Q: How does an antibody grip a surface where charged side chains, which are costly to strip of water, lie among hydrophobic ones? That is the problem at this site on sirohydrochlorin cobaltochelatase from Saccharolobus islandicus.

The target: MLGVLLVLHGSKIPEWKDVGIKYAEYLSRYFNLVEFGFLEFNKPTLSEALSNLLAKGANKIVVVPLLFATGTHFKRDIPRLLGIDGDEKKIQYMGKEIEIIIADPLGFDEKIGEVLVKRVNETYNKNY

The starting Fv: VH: EVTLKESGPALVKPTQTLTLTCTFSGFSLATQPFKAGWIRQPPGKALEWLANIYSDDLKFYNPSLKNRLTISKDTSKNQVVLTMTNMDPVDTATYYCARKGVTSFDVWGQGTMVTVSS VL: DIQMTQSPSSLSASVGDRVTITCLASEDVSSYLAWYQQKPGKAPKLLIYAASILQSGVPSRFSGSGSGTDYTLTISSLQPEDFATYYCQQLYDDPYTFGGGTKVEIK

Computed backbone of the complex, before any changes:
């Protein structure tokens, strides 16, 4: 049973948190078991979100970071907060064997580039 | 535009089995992931969640009603079906189907009133 | 089961008033909380999801706030069309329980 864990950075600014949650709702149109978890500032935490997926019967987890790039902090902190080593291994959770794989962050993608072009055009057309 | 519509009997006698059907429009249950649920509301009272079904046939039931409820899907008819056994006058309510997201039910049918009476 | 205690059960207010409705969860629901509006004889309509996110097409006079166990729906300037009953719902853990509702009457 596939579970999707969307990783959000979190923020003390509510608007930034809310945008991340909107992407979780978007993913829920394509995948059945979707939860979101925050690295800092907000609830649920990554471990709480993972526990929620497992409680609903997920046993193959894809962890999806809503972040643009990997860094040392990112590559180390997500596995640590989930209680796994960074080698995408099977782990034991409450007597069950669970598979967890961390997907790459967004990076460069032409679809993201298209959104940037759209923002430039919309702003230019409204103001100039 | 996704819309949902409930159908089923308006009147059911005590001990009978109720079968309700929720028909989706503007969305194909056969080709797209979905999460659907049933909620009821007795006249003048609060809403009560009954059951969910997901497209991969994962099912969840309200524990207080678990032995009386069966949720299923018929993707060829674009329908989700709720069956509730051993109906009683206290089960008189409006029954809604709704689409579930992560943190809400975002699309609701209009509801169907079911009266359980001798 | 997570119990949702909603208050007040009813209130009366004038057009233009600020209205607040509270919802208390018996356990931390981590912002897995929705607010619905229901007019007589109609289905519930989603107003707010994830405690604070306004559903598309909902007027900006509606807002949600809170975290943990304590959540609030606010109508900043009550309008005649806001006569309705309002419900909260937690979606953190099944059974996905609703509050008892708040009936808002306009003087």
């Amino acid at each position: 049973m596939l579970g999707v864990l969307l990783v959000l950075h979190g923020s003390k600014i509510p608007e930034w948190k809310d945008v991340g949650i909107k992407y979780a709702e978007y993913l829920s149109r394509y995948f059945n078991l979707v939860e979101f978890g925050f690295l800092e500032f907000n609830k649920p935490t990554l471990s709480e979100a993972l526990s929620n997926l497992l409680a609903k019967g997920a046993n193959k987890i894809v962890v999806v970071p809503l972040l643009f790039a990997t860094g040392t902090h990112f590559k180390r902190d997500i596995p640590r907060l989930l209680g796994i080593d960074g080698d995408e291994k099977k782990i034991q959770y409450m007597g069950k064997e669970i598979e967890i794989i961390i997907a790459d962050p967004l990076g460069f993608d032409e679809k993201i580039g298209e959104v940037l072009v759209k923002r430039v055009n919309e702003t230019y057309n409204k103001n100039y | 535009e996704v819309t949902l519509k409930e159908s089923g009997p308006a009147l059911v006698k005590p001990t009978q089995t109720l079968t309700l059907t929720c028909t989706f429009s503007g969305f194909s249950l056969a080709t797209q992931p979905f999460k659907a649920g049933w909620i009821r509301q007795p006249p003048g009272k609060a809403l009560e969640w009954l059951a969910n079904i997901y497209s991969d046939d994962l099912k969840f039931y309200n524990p207080s009603l678990k032995n009386r409820l069966t949720i299923s899907k018929d993707t060829s008819k674009n329908q989700v079906v709720l069956t509730m056994t051993n109906m009683d006058p206290v089960d008189t309510a409006t029954y809604y189907c709704a689409r579930k997201g992560v943190t809400s039910f975002d699309v609701w049918g209009q509801g169907t009133m079911v009266t359980v009476s001798s | 089961d997570i119990q949702m205690t909603q208050s007040p059960s009813s209130l009366s207010a004038s057009v233009g008033d600020r209205v607040t409705i509270t919802c208390l969860a018996s356990e931390d629901v981590s912002s897995y909380l929705a607010w619905y509006q229901q007019k007589p004889g109609k289905a519930p309509k989603l107003l707010i999801y994830a405690a604070s996110i306004l559903q598309s097409g909902v007027p900006s006079r509606f807002s949600g706030s809170g975290s943990g166990t304590d959540y609030t729906l606010t109508i900043s300037s009550l309008q005649p069309e806001d006569f309705a009953t309002y419900y909260c719902q937690q979606l953190y853990d099944d059974p996905y329980t609703f509050g008892g509702g708040t009936k808002v009457e306009i003087k």

A: It has to cover the hydrophobic groups while giving the polar ones partners. All structures and binding effects here come from prediction, not measurement. HC and LC mark the binder's heavy and light chains, each numbered sequentially; unprefixed residues are the target's. Each variant is built on and compared with the incumbent, the best design so far.

Q: HC L58 touches L33, HC V102 meets E25, V34 and F36, and LC Y49 rests on E25. Is binding diminished with HC L58H, HC V102R and LC Y49K?

A: Yes, predicted binding is greatly diminished, and no reliable pose emerges. Arginine may suit the hydrophobic patch poorly, but the edits cannot be separated.

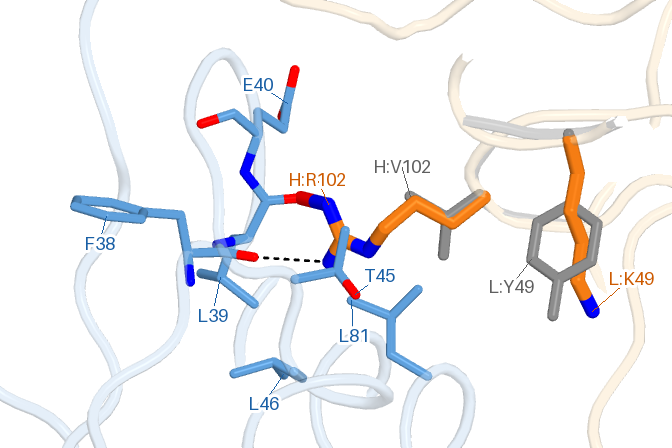
HC V102R and LC Y49K near F38, E40 and L46, old binder overlaid on the new pose, with old side chains gray, new ones orange and target residues blue. The close-ups each come from a single predicted structure, whose polar contacts are dashed; the text goes by what most predictions agree on, which may be fewer bonds.

Q: LC Y32 hydrogen-bonds to E35 and lies against F36 and P44. Does LC Y32F strengthen or weaken the complex?

A: It sharply weakens the modelled complex, leaving the pose uncertain. Only the hydroxyl is removed, so its bond to E35 probably matters.

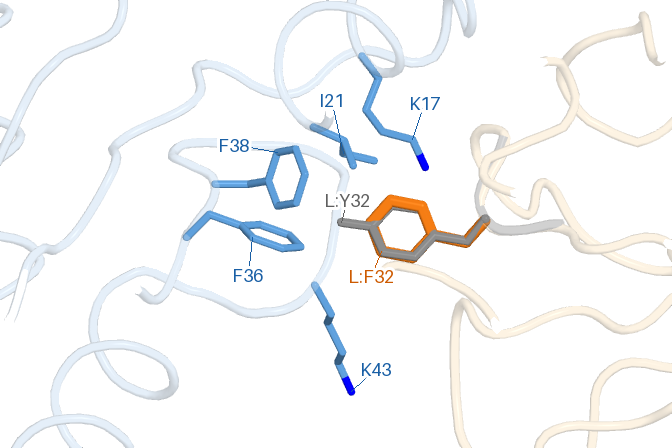
LC Y32F near I21, F36 and K43, old binder overlaid on the new pose.

Q: HC Y54 covers N32 and L33, LC S30 meets K43 and P44, and LC Y96 grazes K56. Is HC Y54T with LC S30Y and LC Y96W a gain, a loss or neutral?

A: A large predicted loss. Without a dependable pose, the contacts cannot say which edit is responsible.

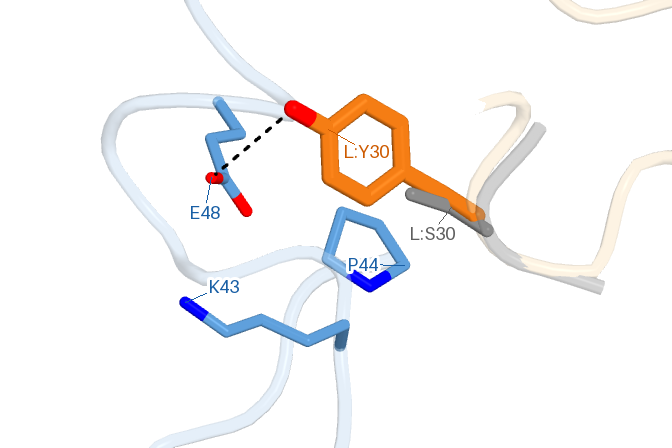
LC S30Y with K43, P44 and E48.

Q: HC V102, in CDR-H3, sits against E25, V34 and F36. Is HC V102I likely to make the binder stickier?

A: Yes, it is predicted to be stickier and becomes the incumbent. Isoleucine keeps those contacts and the backbone hydrogen bond to E25, and also reaches A24 and S28. Its extra carbon probably fills space between the target's helix and strand.

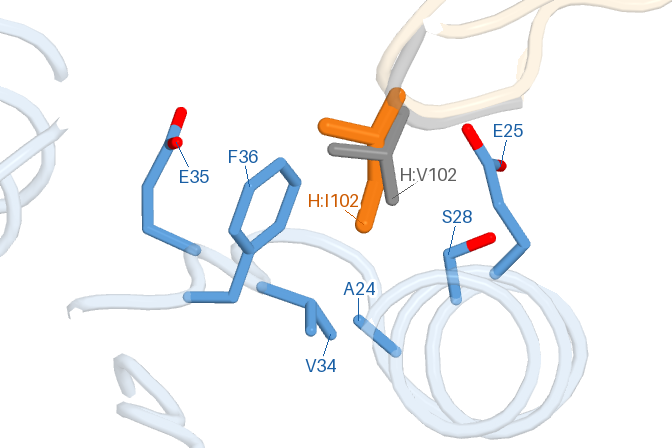
HC V102I with A24, E25, S28, V34 and F36.

Q: HC P33 touches Y30, HC K35 bonds to the backbone of S28, F31 and N32, and HC I102 spans helix and strand. Good or bad for binding: HC P33Q, HC K35F and HC I102M?

A: Very bad, as computed, with no settled pose. Phenylalanine cannot donate lysine's hydrogen bonds, which may contribute.

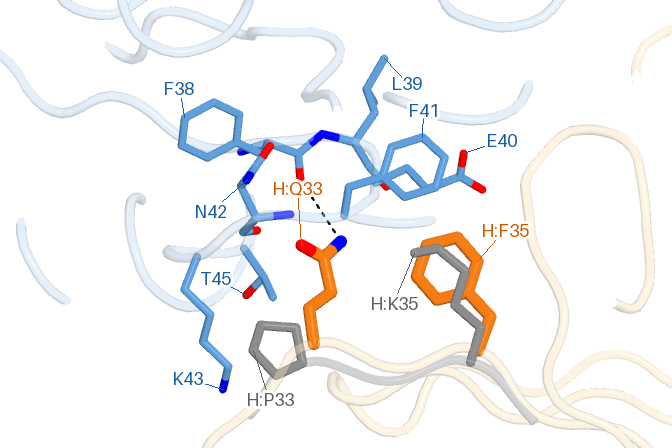
HC P33Q and HC K35F near F38, E40 and F41, old binder overlaid on the new pose.

Q: HC R99, in CDR-H3, has no consistent target contact. Is binding diminished by HC R99Y?

A: Yes, severely in the prediction, and the pose becomes unreliable. Direct contacts do not explain this; an effect on the loop in this particular background is possible.

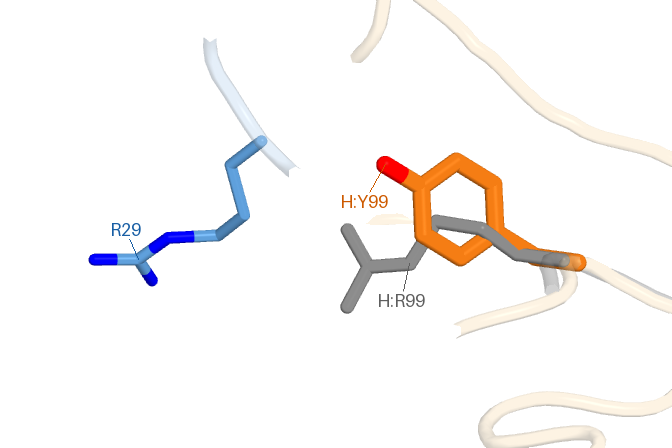
HC R99Y with R29.

Q: HC I102 reaches A24 and S28, LC S52 hydrogen-bonds to K17 and D18, and LC Y96 skims K56. Do HC I102V, LC S52D and LC Y96W strengthen or weaken the complex?

A: They weaken the predicted complex. Valine gives up A24 and S28, aspartate forms a salt bridge with K17 but lies near the like-charged D18, and tryptophan finds no steady partner. LC Y92 gains N52, while LC I53 loses K22. Undoing the isoleucine's packing plausibly explains part of the decline.

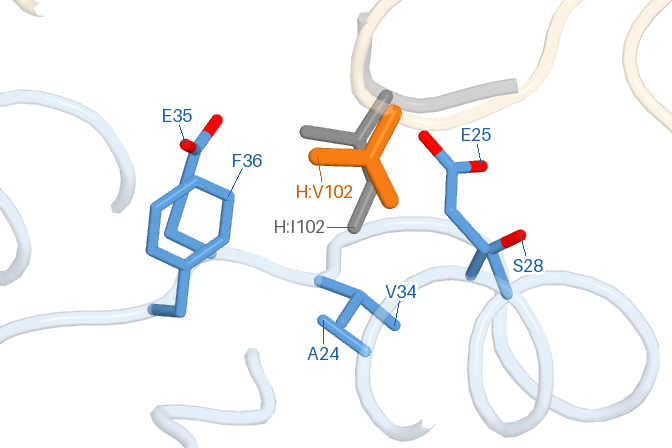
HC I102V with A24, S28, V34 and F36.

Q: HC Y54, in CDR-H2, lies over N32 and L33. Label HC Y54E as gain, loss or neutral.

A: A heavy computed loss, with no trustworthy placement. A flexible carboxylate probably cannot replace the ring's broad packing surface.

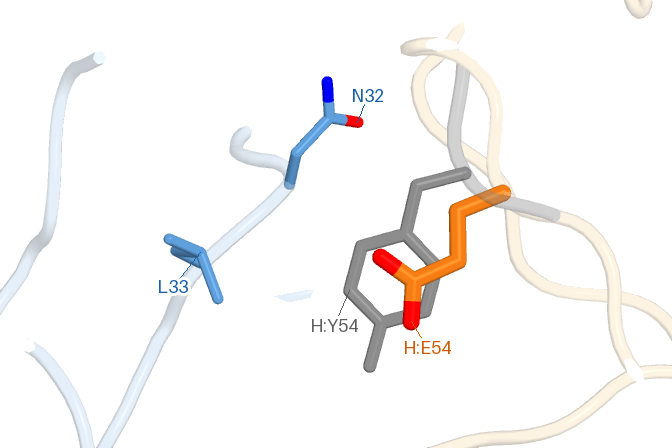
HC Y54E with N32 and L33.

Q: HC I102 packs between helix and strand, LC Y32 bonds to E35, and LC Y96 brushes K56. Are HC I102V, LC Y32D and LC Y96W likely to make the binder stickier?

A: No, it is expected to be far less sticky. The pose is unresolved, but aspartate would remove the ring and might repel E35.

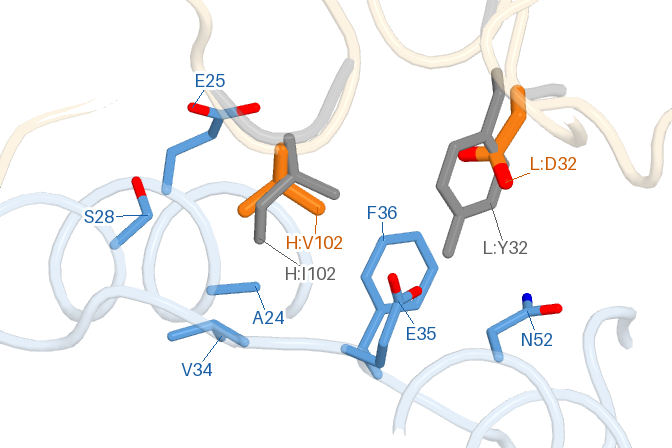
HC I102V and LC Y32D with E25, V34, E35 and F36.

Q: HC P33, in CDR-H1, leans on Y30. Good or bad for binding: HC P33W?

A: Very bad in the model, which finds no convincing pose. Tryptophan may be too bulky beside this target turn.

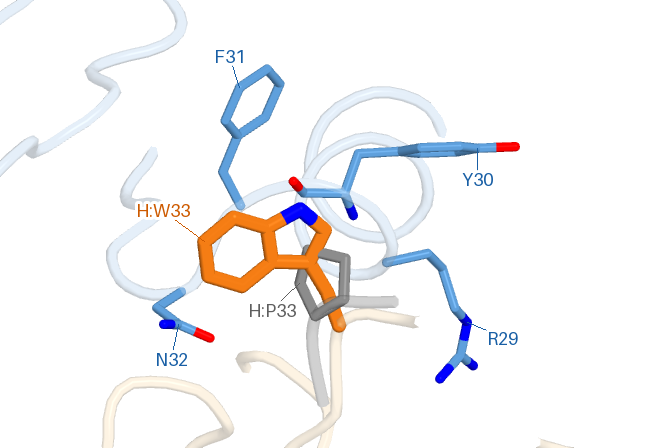
HC P33W with R29, Y30, F31 and N32.

Q: HC P33 meets Y30, HC K35 bonds to target backbone, and the framework residue LC Y49 touches E25. Is binding diminished with HC P33Y, HC K35W and LC Y49Q?

A: Yes, predicted binding falls steeply, and placement is uncertain. Crowding by the new rings and loss of lysine's bonds are plausible causes, though neither is isolated.

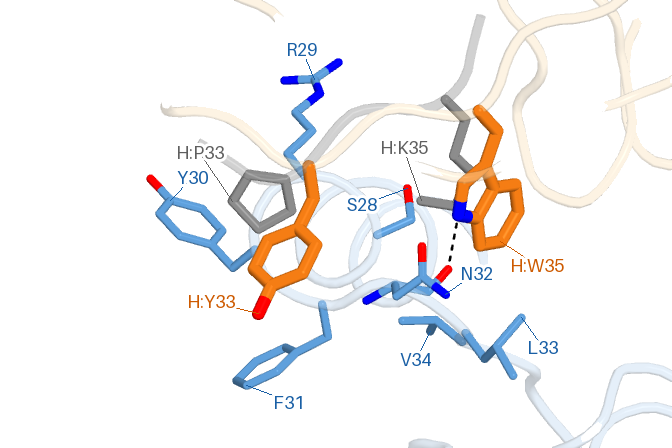
HC K35W and HC P33Y with S28, Y30, F31 and N32.

Q: HC K35 holds the backbone around F31, HC T103 bonds to E25 and touches F36, and LC I53 covers D18, I21 and K22. Do HC K35Q, HC T103N and LC I53K strengthen or weaken the complex?

A: They greatly weaken it in the prediction, leaving no clear pose. Disturbing three separate contact points may simply be too much.

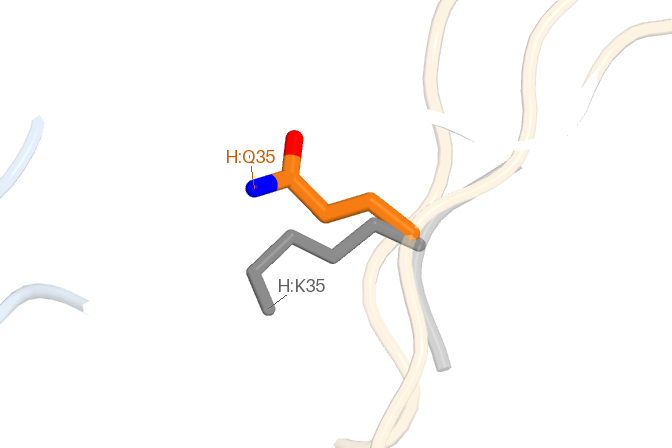
HC K35Q, old binder overlaid on the new pose, with no target residue near enough to draw.

Q: HC P33 rests against Y30. Is HC P33E a gain, a loss or neutral?

A: Neutral, as predicted binding goes, so the incumbent stays. Glutamate keeps Y30 and hydrogen-bonds to N32, while LC Y32 adds packing against E35 and LC Y92 against N52. The cost of dehydrating a charge may offset these additions.

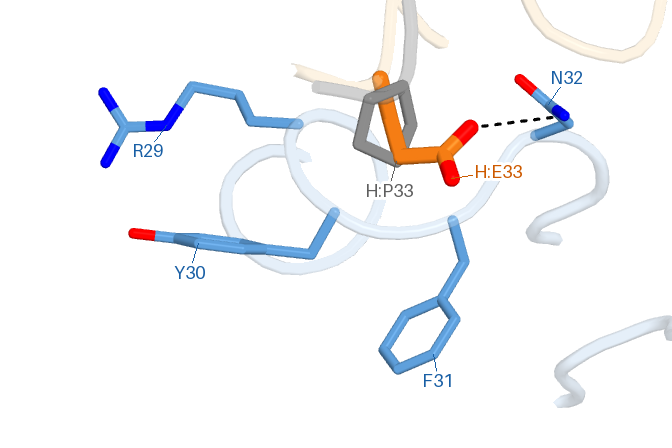
HC P33E with Y30 and N32.

Q: HC D56 touches N32, HC G101 grazes E25 and S28, and LC Y32 engages E35, F36 and P44. Are HC D56Y, HC G101H and LC Y32M likely to make the binder stickier?

A: No, it is computed to be much less sticky, with no firm pose. Methionine, like phenylalanine, lacks the hydroxyl for E35, which could be part of the reason.

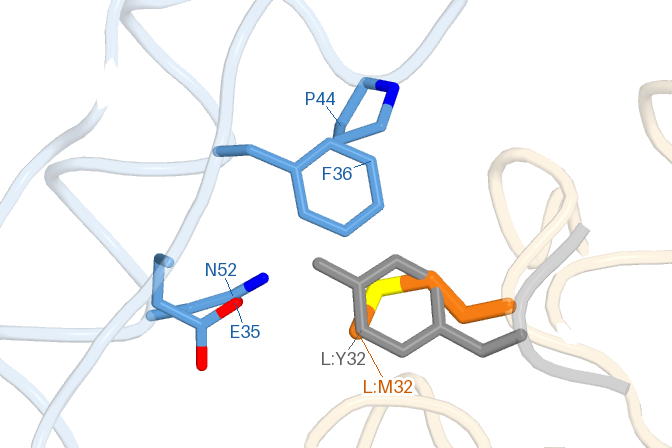
LC Y32M with E35, F36 and P44.

Q: HC K35 bonds to target backbone, HC G101 skirts E25 and S28, and LC Y32 bonds to E35. Good or bad: HC K35R, HC G101E and LC Y32L?

A: Very bad for predicted binding, and the new contacts are unreliable. Losing the tyrosine and placing an acid near E25 are both suspects; arginine's own effect is unknown.

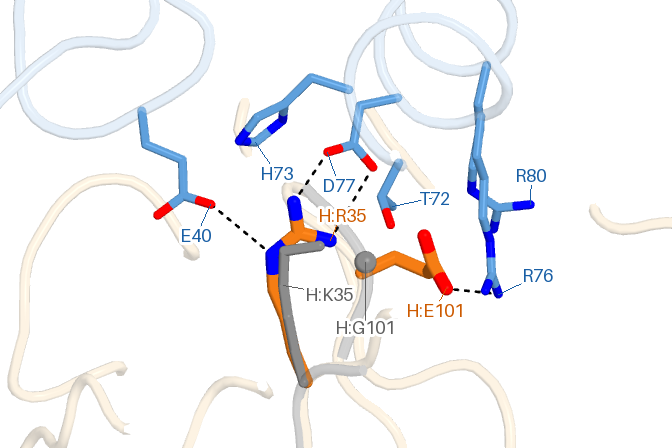
HC K35R and HC G101E near H73, R76 and D77, old binder overlaid on the new pose.

Q: HC G101 only just reaches E25 and S28. Is binding diminished by HC G101D alone?

A: Yes, modelled binding is greatly diminished, with no credible pose. Repulsion from E25 is a reasonable guess.

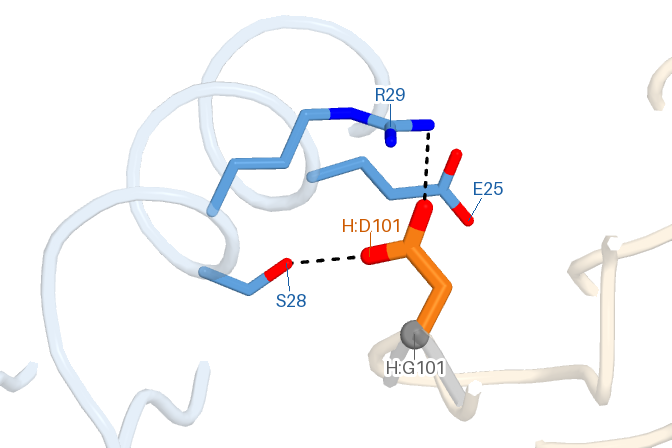
HC G101D with E25, S28 and R29.

Q: HC P33 touches Y30, HC G101 borders E25 and S28, and LC S52 bonds to K17 and D18. Do HC P33V, HC G101L and LC S52D strengthen or weaken the complex?

A: They strengthen the predicted complex, and all three enter the incumbent. Valine contacts R29, Y30, F31 and N32, and HC S55 gains a backbone hydrogen bond to N32. Leucine still only grazes E25 and S28, but shows that glycine is dispensable. Aspartate pairs with K17 while sitting close to D18. Valine's broader packing may help, though no variant isolates it.

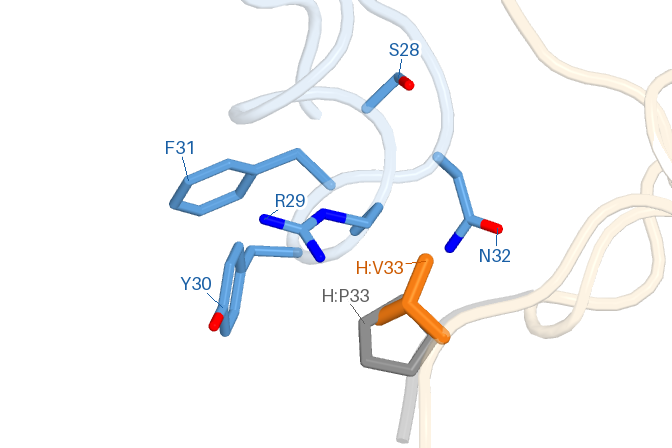
HC P33V with R29, Y30, F31 and N32.

Q: HC F60 contacts K56, LC S30 meets K43 and P44, and LC I53 lies across D18, I21 and K22. Label HC F60Y with LC S30E and LC I53R as gain, loss or neutral.

A: A large predicted loss, without a secure pose. Arginine might fit poorly over I21 and repel K22, but the other edits could also be responsible.

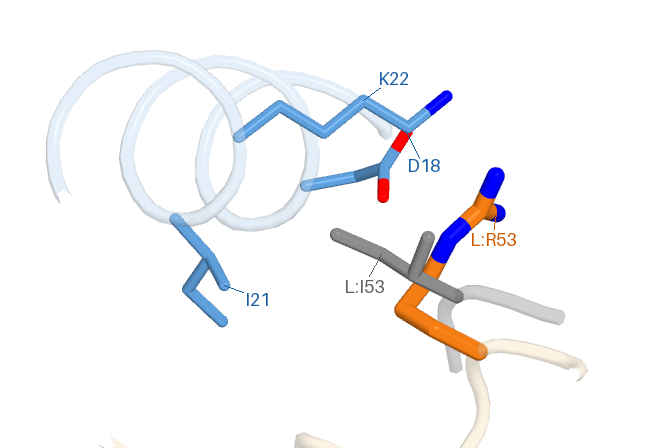
LC I53R with D18, I21 and K22.

Q: HC D56 touches and hydrogen-bonds to N32, while HC R99 and LC D93 have no lasting target contact. Are HC D56N, HC R99Y and LC D93N likely to make the binder stickier?

A: Yes, the prediction is a stickier binder, and all three are kept. HC N56 lies against N32 with a backbone hydrogen bond, HC Y99 brushes R29, and LC N93 still has no steady partner. HC K35 trades packing on N32 for another bond to S28. R29 now touches HC L101 and forms a salt bridge with HC D106.

Removing the binder's arginine may let R29 approach. Yet HC R99Y alone is strongly disfavored in the earlier incumbent, so its effect seems to depend on other edits, perhaps HC G101L.

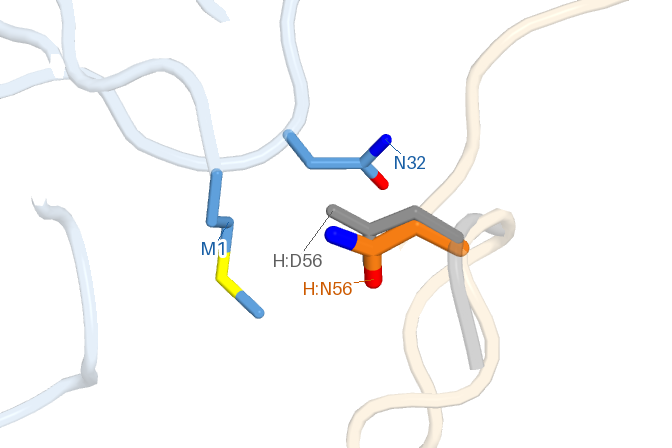
HC D56N with M1 and N32.

Q: Which design is best overall?

A: This incumbent, which is predicted to bind far better than the start and has a confidently modelled interface. It carries HC P33V, HC D56N, HC R99Y, HC G101L, HC V102I, LC S52D and LC D93N.

Its sequence: VH: EVTLKESGPALVKPTQTLTLTCTFSGFSLATQVFKAGWIRQPPGKALEWLANIYSNDLKFYNPSLKNRLTISKDTSKNQVVLTMTNMDPVDTATYYCAYKLITSFDVWGQGTMVTVSS VL: DIQMTQSPSSLSASVGDRVTITCLASEDVSSYLAWYQQKPGKAPKLLIYAADILQSGVPSRFSGSGSGTDYTLTISSLQPEDFATYYCQQLYNDPYTFGGGTKVEIK

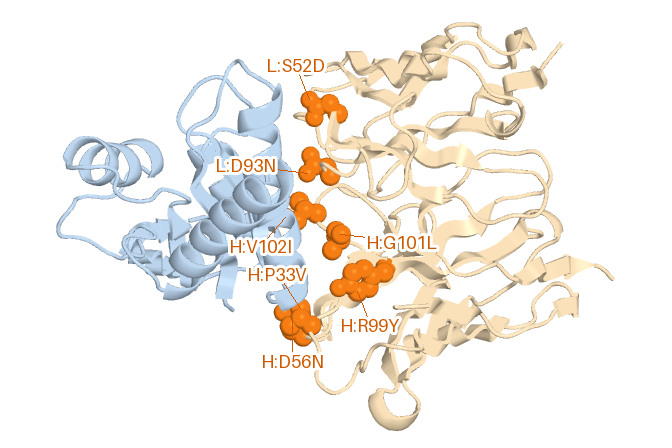
The final complex, target pale blue and binder pale orange, with side chains that differ from the start as orange spheres.

Q: What does this target want from a binder?

A: The predictions favor isoleucine at HC 102 to cover A24, S28, V34 and F36, tyrosine at LC 32 with its hydroxyl on E35, and the ring of HC Y54 over N32 and L33. Single edits support each of these.

On less direct evidence, they favor hydrogen-bond donors for the target backbone (HC K35), E25 (HC T103) and N32 (HC S55 and HC N56). They also favor compact packing from HC V33, aliphatic cover for I21 from LC I53, and HC L101 with the acidic HC D106 around R29.

They disfavor large aromatics at HC 33, acids at HC 54 or HC 101, and loss of the LC Y32 hydroxyl. Tyrosine at HC 99 is favored only in combination, so an edit is best judged alongside its neighbors.